The site on this bacterial nuclear transport factor 2 family protein posed a problem of mixed chemistry: a binder had to cover nonpolar side chains on a helix and neighbouring strands while accommodating the charged residues around them. The starting nanobody approached it mainly through CDR2 and CDR3. All structures and outcomes were computed rather than measured, with each effect drawn from a comparison of predicted interfaces.

Target sequence: MITFEVSEIIRTKKAQYCRFVDTKQWDGLSRLILPDAKFIFFGVDGGILHEFDSLQTWIELTAATLDGAHTSHRVSNSELTLLSKGQVAAIWAMEDYLLLRAKDGNPAQTMRGYGHYHEIWKQWDSDWFLAKLELTRTILEFKAAARSN

Starting nanobody: QVQLVESGGGVVQTGDSLMLSCTVSGHDLRNSAVGWFRQTPRKQREFVAAILWRLGSTIYGNSVKGRFTVSRDNAKNMVYLRMNSLKPEDTAVYFCAVARYDLFEILYEELYDYWGQGTQVTVSS

Structure prediction before any mutation:
Amino acid sequence: MITFEVSEIIRTKKAQYCRFVDTKQWDGLSRLILPDAKFIFFGVDGGILHEFDSLQTWIELTAATLDGAHTSHRVSNSELTLLSKGQVAAIWAMEDYLLLRAKDGNPAQTMRGYGHYHEIWKQWDSDWFLAKLELTRTILEFKAAARSN
Amino acid sequence: QVQLVESGGGVVQTGDSLMLSCTVSGHDLRNSAVGWFRQTPRKQREFVAAILWRLGSTIYGNSVKGRFTVSRDNAKNMVYLRMNSLKPEDTAVYFCAVARYDLFEILYEELYDYWGQGTQVTVSS
Repeated sequence: MITFEVSEIIRTKKAQYCRFVDTKQWDGLSRLILPDAKFIFFGVDGGILHEFDSLQTWIELTAATLDGAHTSHRVSNSELTLLSKGQVAAIWAMEDYLLLRAKDGNPAQTMRGYGHYHEIWKQWDSDWFLAKLELTRTILEFKAAARSN
Repeated sequence: QVQLVESGGGVVQTGDSLMLSCTVSGHDLRNSAVGWFRQTPRKQREFVAAILWRLGSTIYGNSVKGRFTVSRDNAKNMVYLRMNSLKPEDTAVYFCAVARYDLFEILYEELYDYWGQGTQVTVSS
């Protein structure tokens, strides 16, 4: 059984994760995550879209991708399970909304998704860090402005 | 003006290899993704593979993973699709496309703004 104290630390850090992404605070985000963390992103059909074996690679791509975009990431319905001493599994319901502004003559576009984060958090030096993140999606919706002809 | 030109299509036998290429002009690829899609007469368009230009990261559709390889030549603004162990079900028109963003969801055709005219690949039994 996970303690209340550990669960609140991890919930706080996941909330910070979402805020740092949305406000593009990449240094803050990096401090929540182990350097060799693994990231796996799945599509609605259950296939792997992308995976990363390091924090630095994931941050570099994510920062470049979201440059000039506006995002909102929300999590809820947390399920935290102690796997072993210093390791916690976390499942979060998640939703994201991305506004991809008009660029190079192409209209603005939105992406709205729903799914779950599946995570491993590890204790290191009396603090807790994200070690693995998988995103599975159940709904993904795109909308674009009509093109002028 | 952005232009995408595919080449390298043709008729081959089951088990053969083939390489498609795509030349992209008029667009800065540094923060873009270049993808390959294919279309058969019976079905909607299927994602094949993509490369995220800045880091060279690659993504593959489930039906081609392990058999196809996407790569790029930064200097020539070219993308290649090497297709190994070809099967009759790989028969399709193959399209090169460019997305203005290199998002993780690059398998979804909605994110691609520019499309080539396509090149036919036919795999005989």

Numbering is sequential along each chain, without an antibody scheme. Residues belong to the binder unless labelled as the target's.

The D102→P variant, modelled with the target, was seemingly a stronger binder than the start. In CDR3, aspartate had hydrogen-bonded through its backbone to target T65. Proline packed against that helical residue and made a backbone hydrogen bond to target H50. Its ring may have steadied the loop, and the variant became the working design.

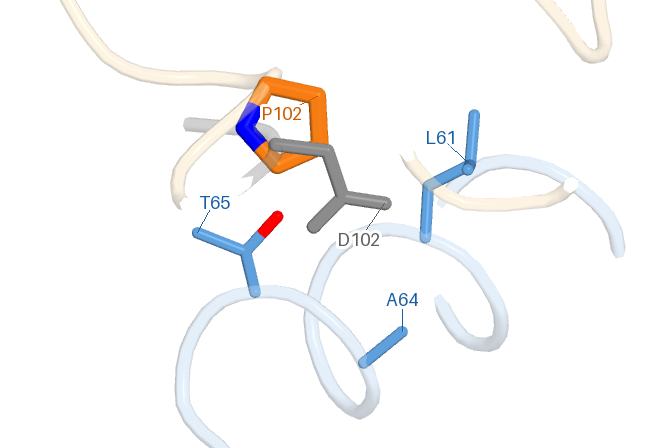
D102→P beside target L61, A64 and T65, with the old side chain gray, the new one orange and target residues blue. Each close-up shows one of several predicted models, with close polar atoms joined by dashes; the description keeps to bonds found in a majority of the models.

Carrying L107→N, the binder was essentially unchanged in predicted binding relative to the working design. Both side chains rested against target L49, suggesting that this CDR3 contact did not require a hydrophobic residue. The mutation was set aside.

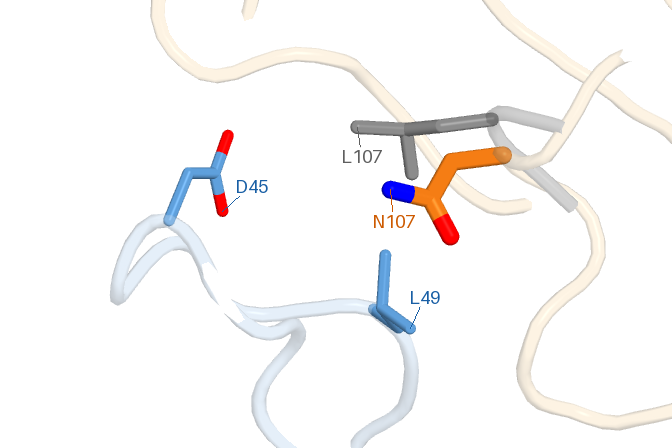
L107→N with target D45 and L49.

For the F104→L variant, predicted affinity rose. Leucine kept this CDR3 position's packing against target T65, L98 and L100, but lost contact with target L66 and M111 and a backbone hydrogen bond to target H50. Neighbouring L103 gained a backbone hydrogen bond to target T65. A smaller aliphatic group perhaps fitted more easily between helix and strands, and the mutation was carried forward.

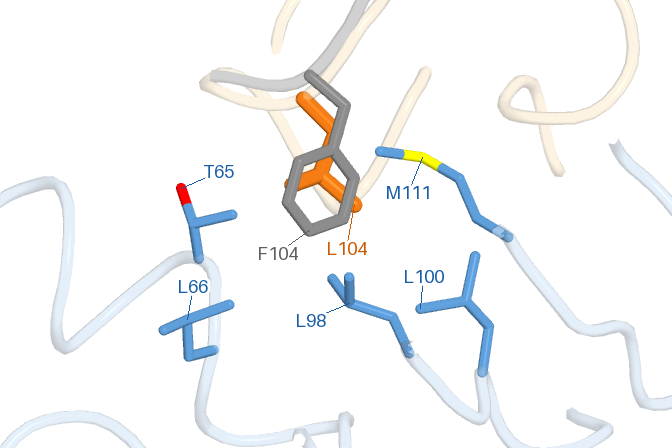
F104→L among target T65, L66, L98, L100 and M111.

The modelled effect of L111→T, in CDR3, was detrimental. Threonine still touched target F142, so a lost partner did not explain the result. The shorter, more polar side chain probably covered the aromatic ring less well.

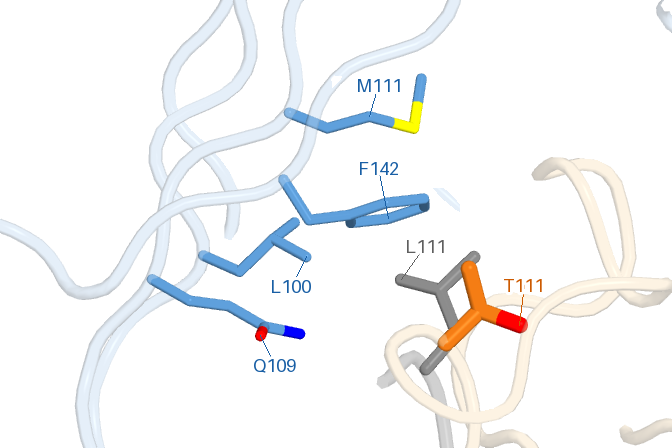
L111→T near target L100, Q109, M111 and F142.

The Y101→V variant appeared to be a weaker binder in the model. Tyrosine had reached from CDR3 to target T65, G68 and L100 and hydrogen-bonded to the backbone of target G68. Valine retained only the contact with target T65, presumably being too short to span this surface.

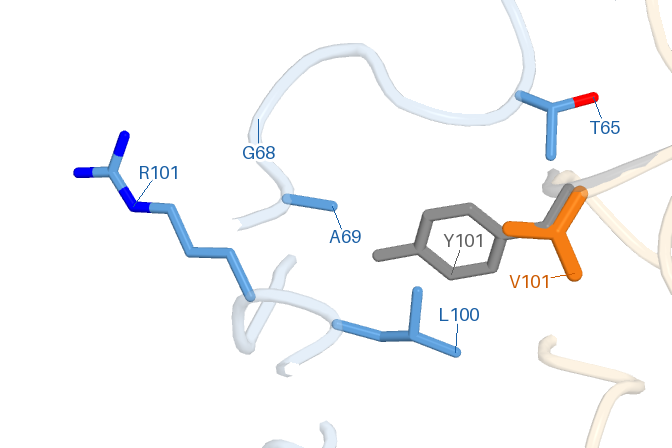
Y101→V with target T65, G68, L100 and R101.

With L52→N, predicted binding was impaired. Leucine in CDR2 had lain against target H50, whereas asparagine found no stable partner. The face of the histidine ring seemed to suit a hydrocarbon better than an amide.

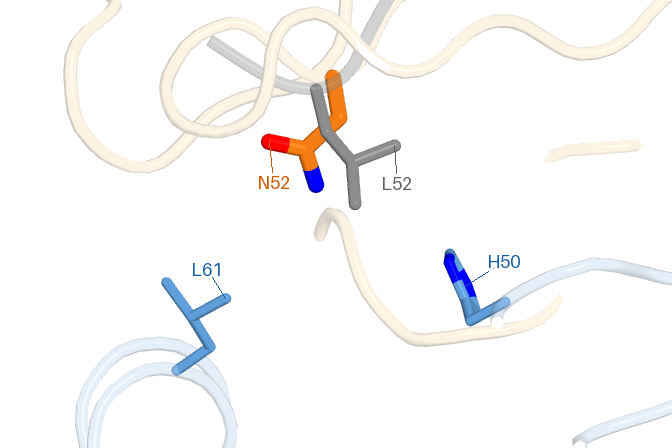
L52→N beside target H50 and L61.

Computed affinity fell for the P102→G variant. Packing against target T65 gave way to a backbone hydrogen bond, the binder shifted its pose, and R54 lost its salt bridge to target E60. This was consistent with the rigid proline holding CDR3 in place.

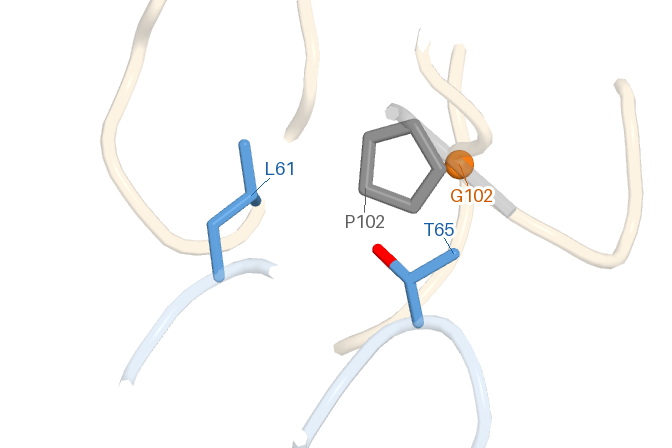
P102→G beside target L61 and T65.

The predicted effect of R100→Q/L104→Y was strongly detrimental. Glutamine preserved this CDR3 position's contact with target K103 but lost a hydrogen bond to the backbone of target R101. Tyrosine abandoned leucine's partners, packing on target F41 and F52 and hydrogen-bonding to target W58 and T62, while L103 lost target H50, F52 and L61. The ring may have displaced its neighbour, although neither mutation was tested alone.

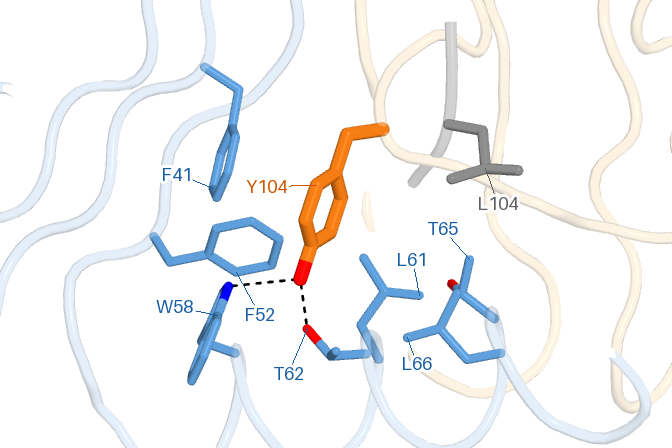
L104→Y among target F41, F52, W58, L61 and T62.

In the modelled complex, the R54→G/I59→T variant was seemingly a weaker binder. Within CDR2, glycine gave up the salt bridge to target E60, and threonine exchanged packing on target L49 for a hydrogen bond to its backbone. Either change could have been responsible.

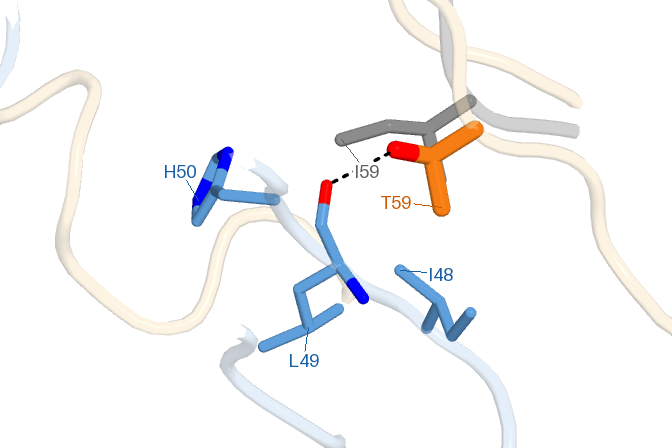
I59→T beside target I48, L49 and H50.

Bearing L52→I, the binder was about unchanged in computed binding. Isoleucine packed on target H50 as leucine had. Taken with the asparagine result, this suggested that nonpolar character mattered more than branching.

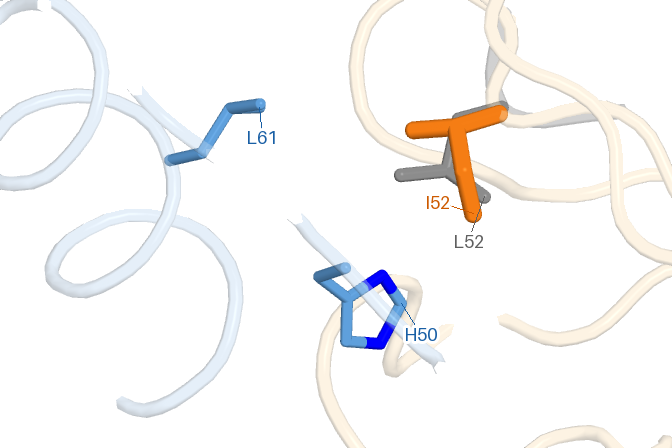
L52→I beside target H50 and L61.

For the Y114→G variant, predicted affinity stayed roughly level. Tyrosine, at the end of CDR3, had packed against and hydrogen-bonded to target D104, while glycine made no lasting contact. Those interactions with a target loop apparently contributed little on balance, and the working design stood.

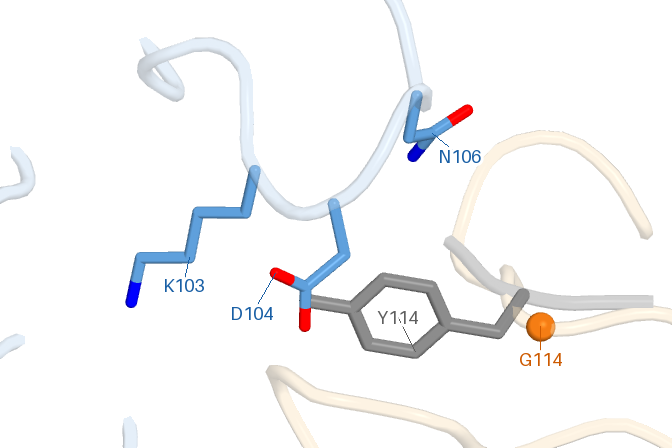
Y114→G with target K103, D104 and N106.

The effect of P102→E/L104→Y on modelled binding was severely detrimental. Glutamate traded packing on target T65 for a backbone hydrogen bond, and tyrosine again turned toward target F41, F52, W58 and T62, also touching target L61. The pose moved and the R54 salt bridge broke, as with glycine at 102. Loss of proline and the bulkier ring could both have contributed.

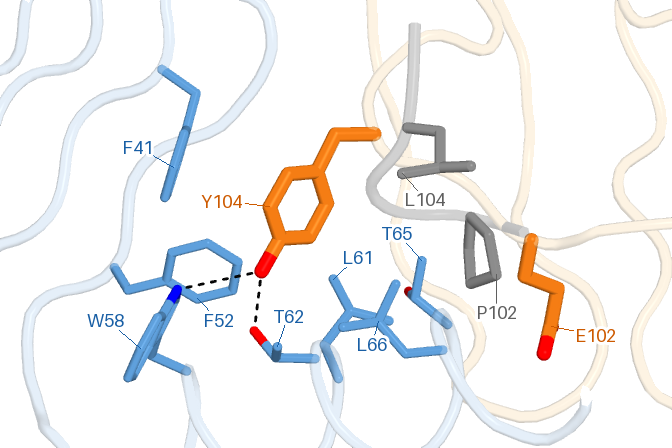
P102→E/L104→Y among target F41, F52, W58, L61, T62 and T65.

As modelled, the R100→L variant seemed no different as a binder. Leucine kept the contact with target K103, removing both a close approach of positive charges and a hydrogen bond to the backbone of target R101. Relief and loss may have cancelled, and the mutation was not retained.

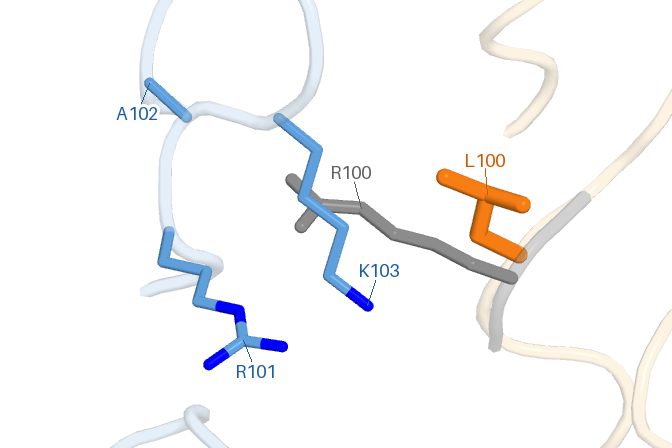
R100→L near target R101, A102 and K103.

Carrying R54→E, the binder was impaired in predicted binding. The salt bridge to target E60 disappeared, leaving glutamate against target L61, with no other contacts changed. This single mutation supported a preference for positive charge opposite the acidic residue on the helix.

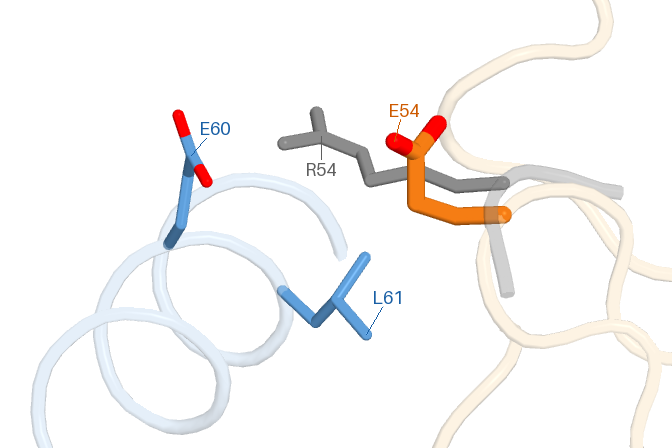
R54→E beside target E60 and L61.

For the L107→N/Y114→K variant, computed affinity rose. Asparagine only grazed target L49, and lysine lay against target D104 without tyrosine's hydrogen bond. Elsewhere, N31 in CDR1 gained contact with target L61, and L104 with target M111. Lysine may have complemented the acidic loop, though no salt bridge appeared. L107→N had been neutral in an earlier background, but lysine was never tested alone, so credit remained with the pair. Both entered the working design.

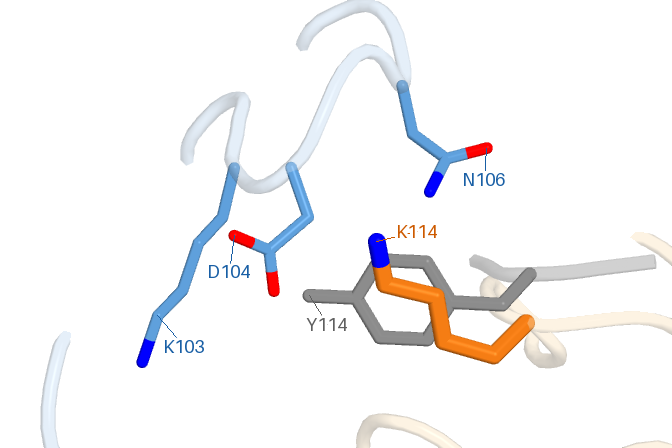
Y114→K with target K103, D104 and N106.

The predicted effect of Y101→V on this working design was strongly detrimental. Tyrosine had packed on target T65 and L100 and hydrogen-bonded to the backbone of target R101. Valine kept only target L100, and N31 lost its contacts with the helix. In both backgrounds, valine apparently lacked the reach to bridge helix and strand.

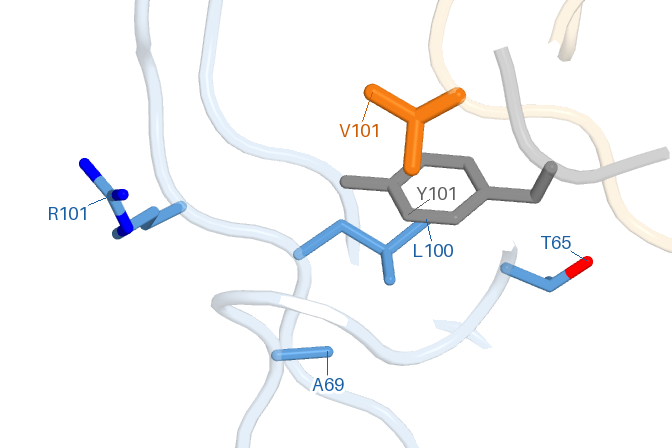
Y101→V with target T65, A69, L100 and R101.

The best design overall carried D102→P/F104→L/L107→N/Y114→K. It was predicted to bind far better than the starting nanobody, and its interface was modelled with confidence.

Final nanobody: QVQLVESGGGVVQTGDSLMLSCTVSGHDLRNSAVGWFRQTPRKQREFVAAILWRLGSTIYGNSVKGRFTVSRDNAKNMVYLRMNSLKPEDTAVYFCAVARYPLLEINYEELYDKWGQGTQVTVSS

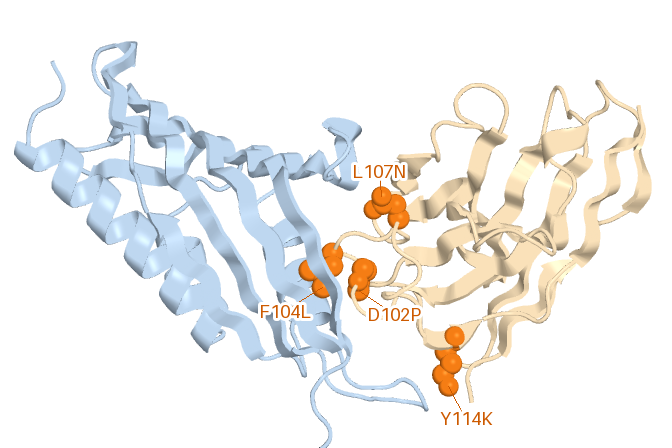
The final complex, with the target pale blue, the binder pale orange and side chains that differ from the start as orange spheres.

The predictions favored an interface carried by CDR3 positions 101 to 104: a long aromatic side chain at 101 spanning target T65 and L100, proline at 102 against the helix, and leucine rather than phenylalanine at 104 beside target L98, L100 and M111. L103, lying among target H50, F52, L61 and T62, and E105, salt-bridged to target R137, also sat in the interface but were never varied. Around this core, the models preferred an aliphatic residue at 52, arginine at 54 opposite target E60, and leucine at 111 on target F142. Positions 100, 107 and 114 were more tolerant, with asparagine at 107 and lysine at 114 favored together. The changes to avoid, by these predictions, were valine at 101, loss of proline at 102, small polar residues at 52 or 111, and an acid at 54. Tyrosine at 104 was also suspect, although it was seen only alongside other mutations.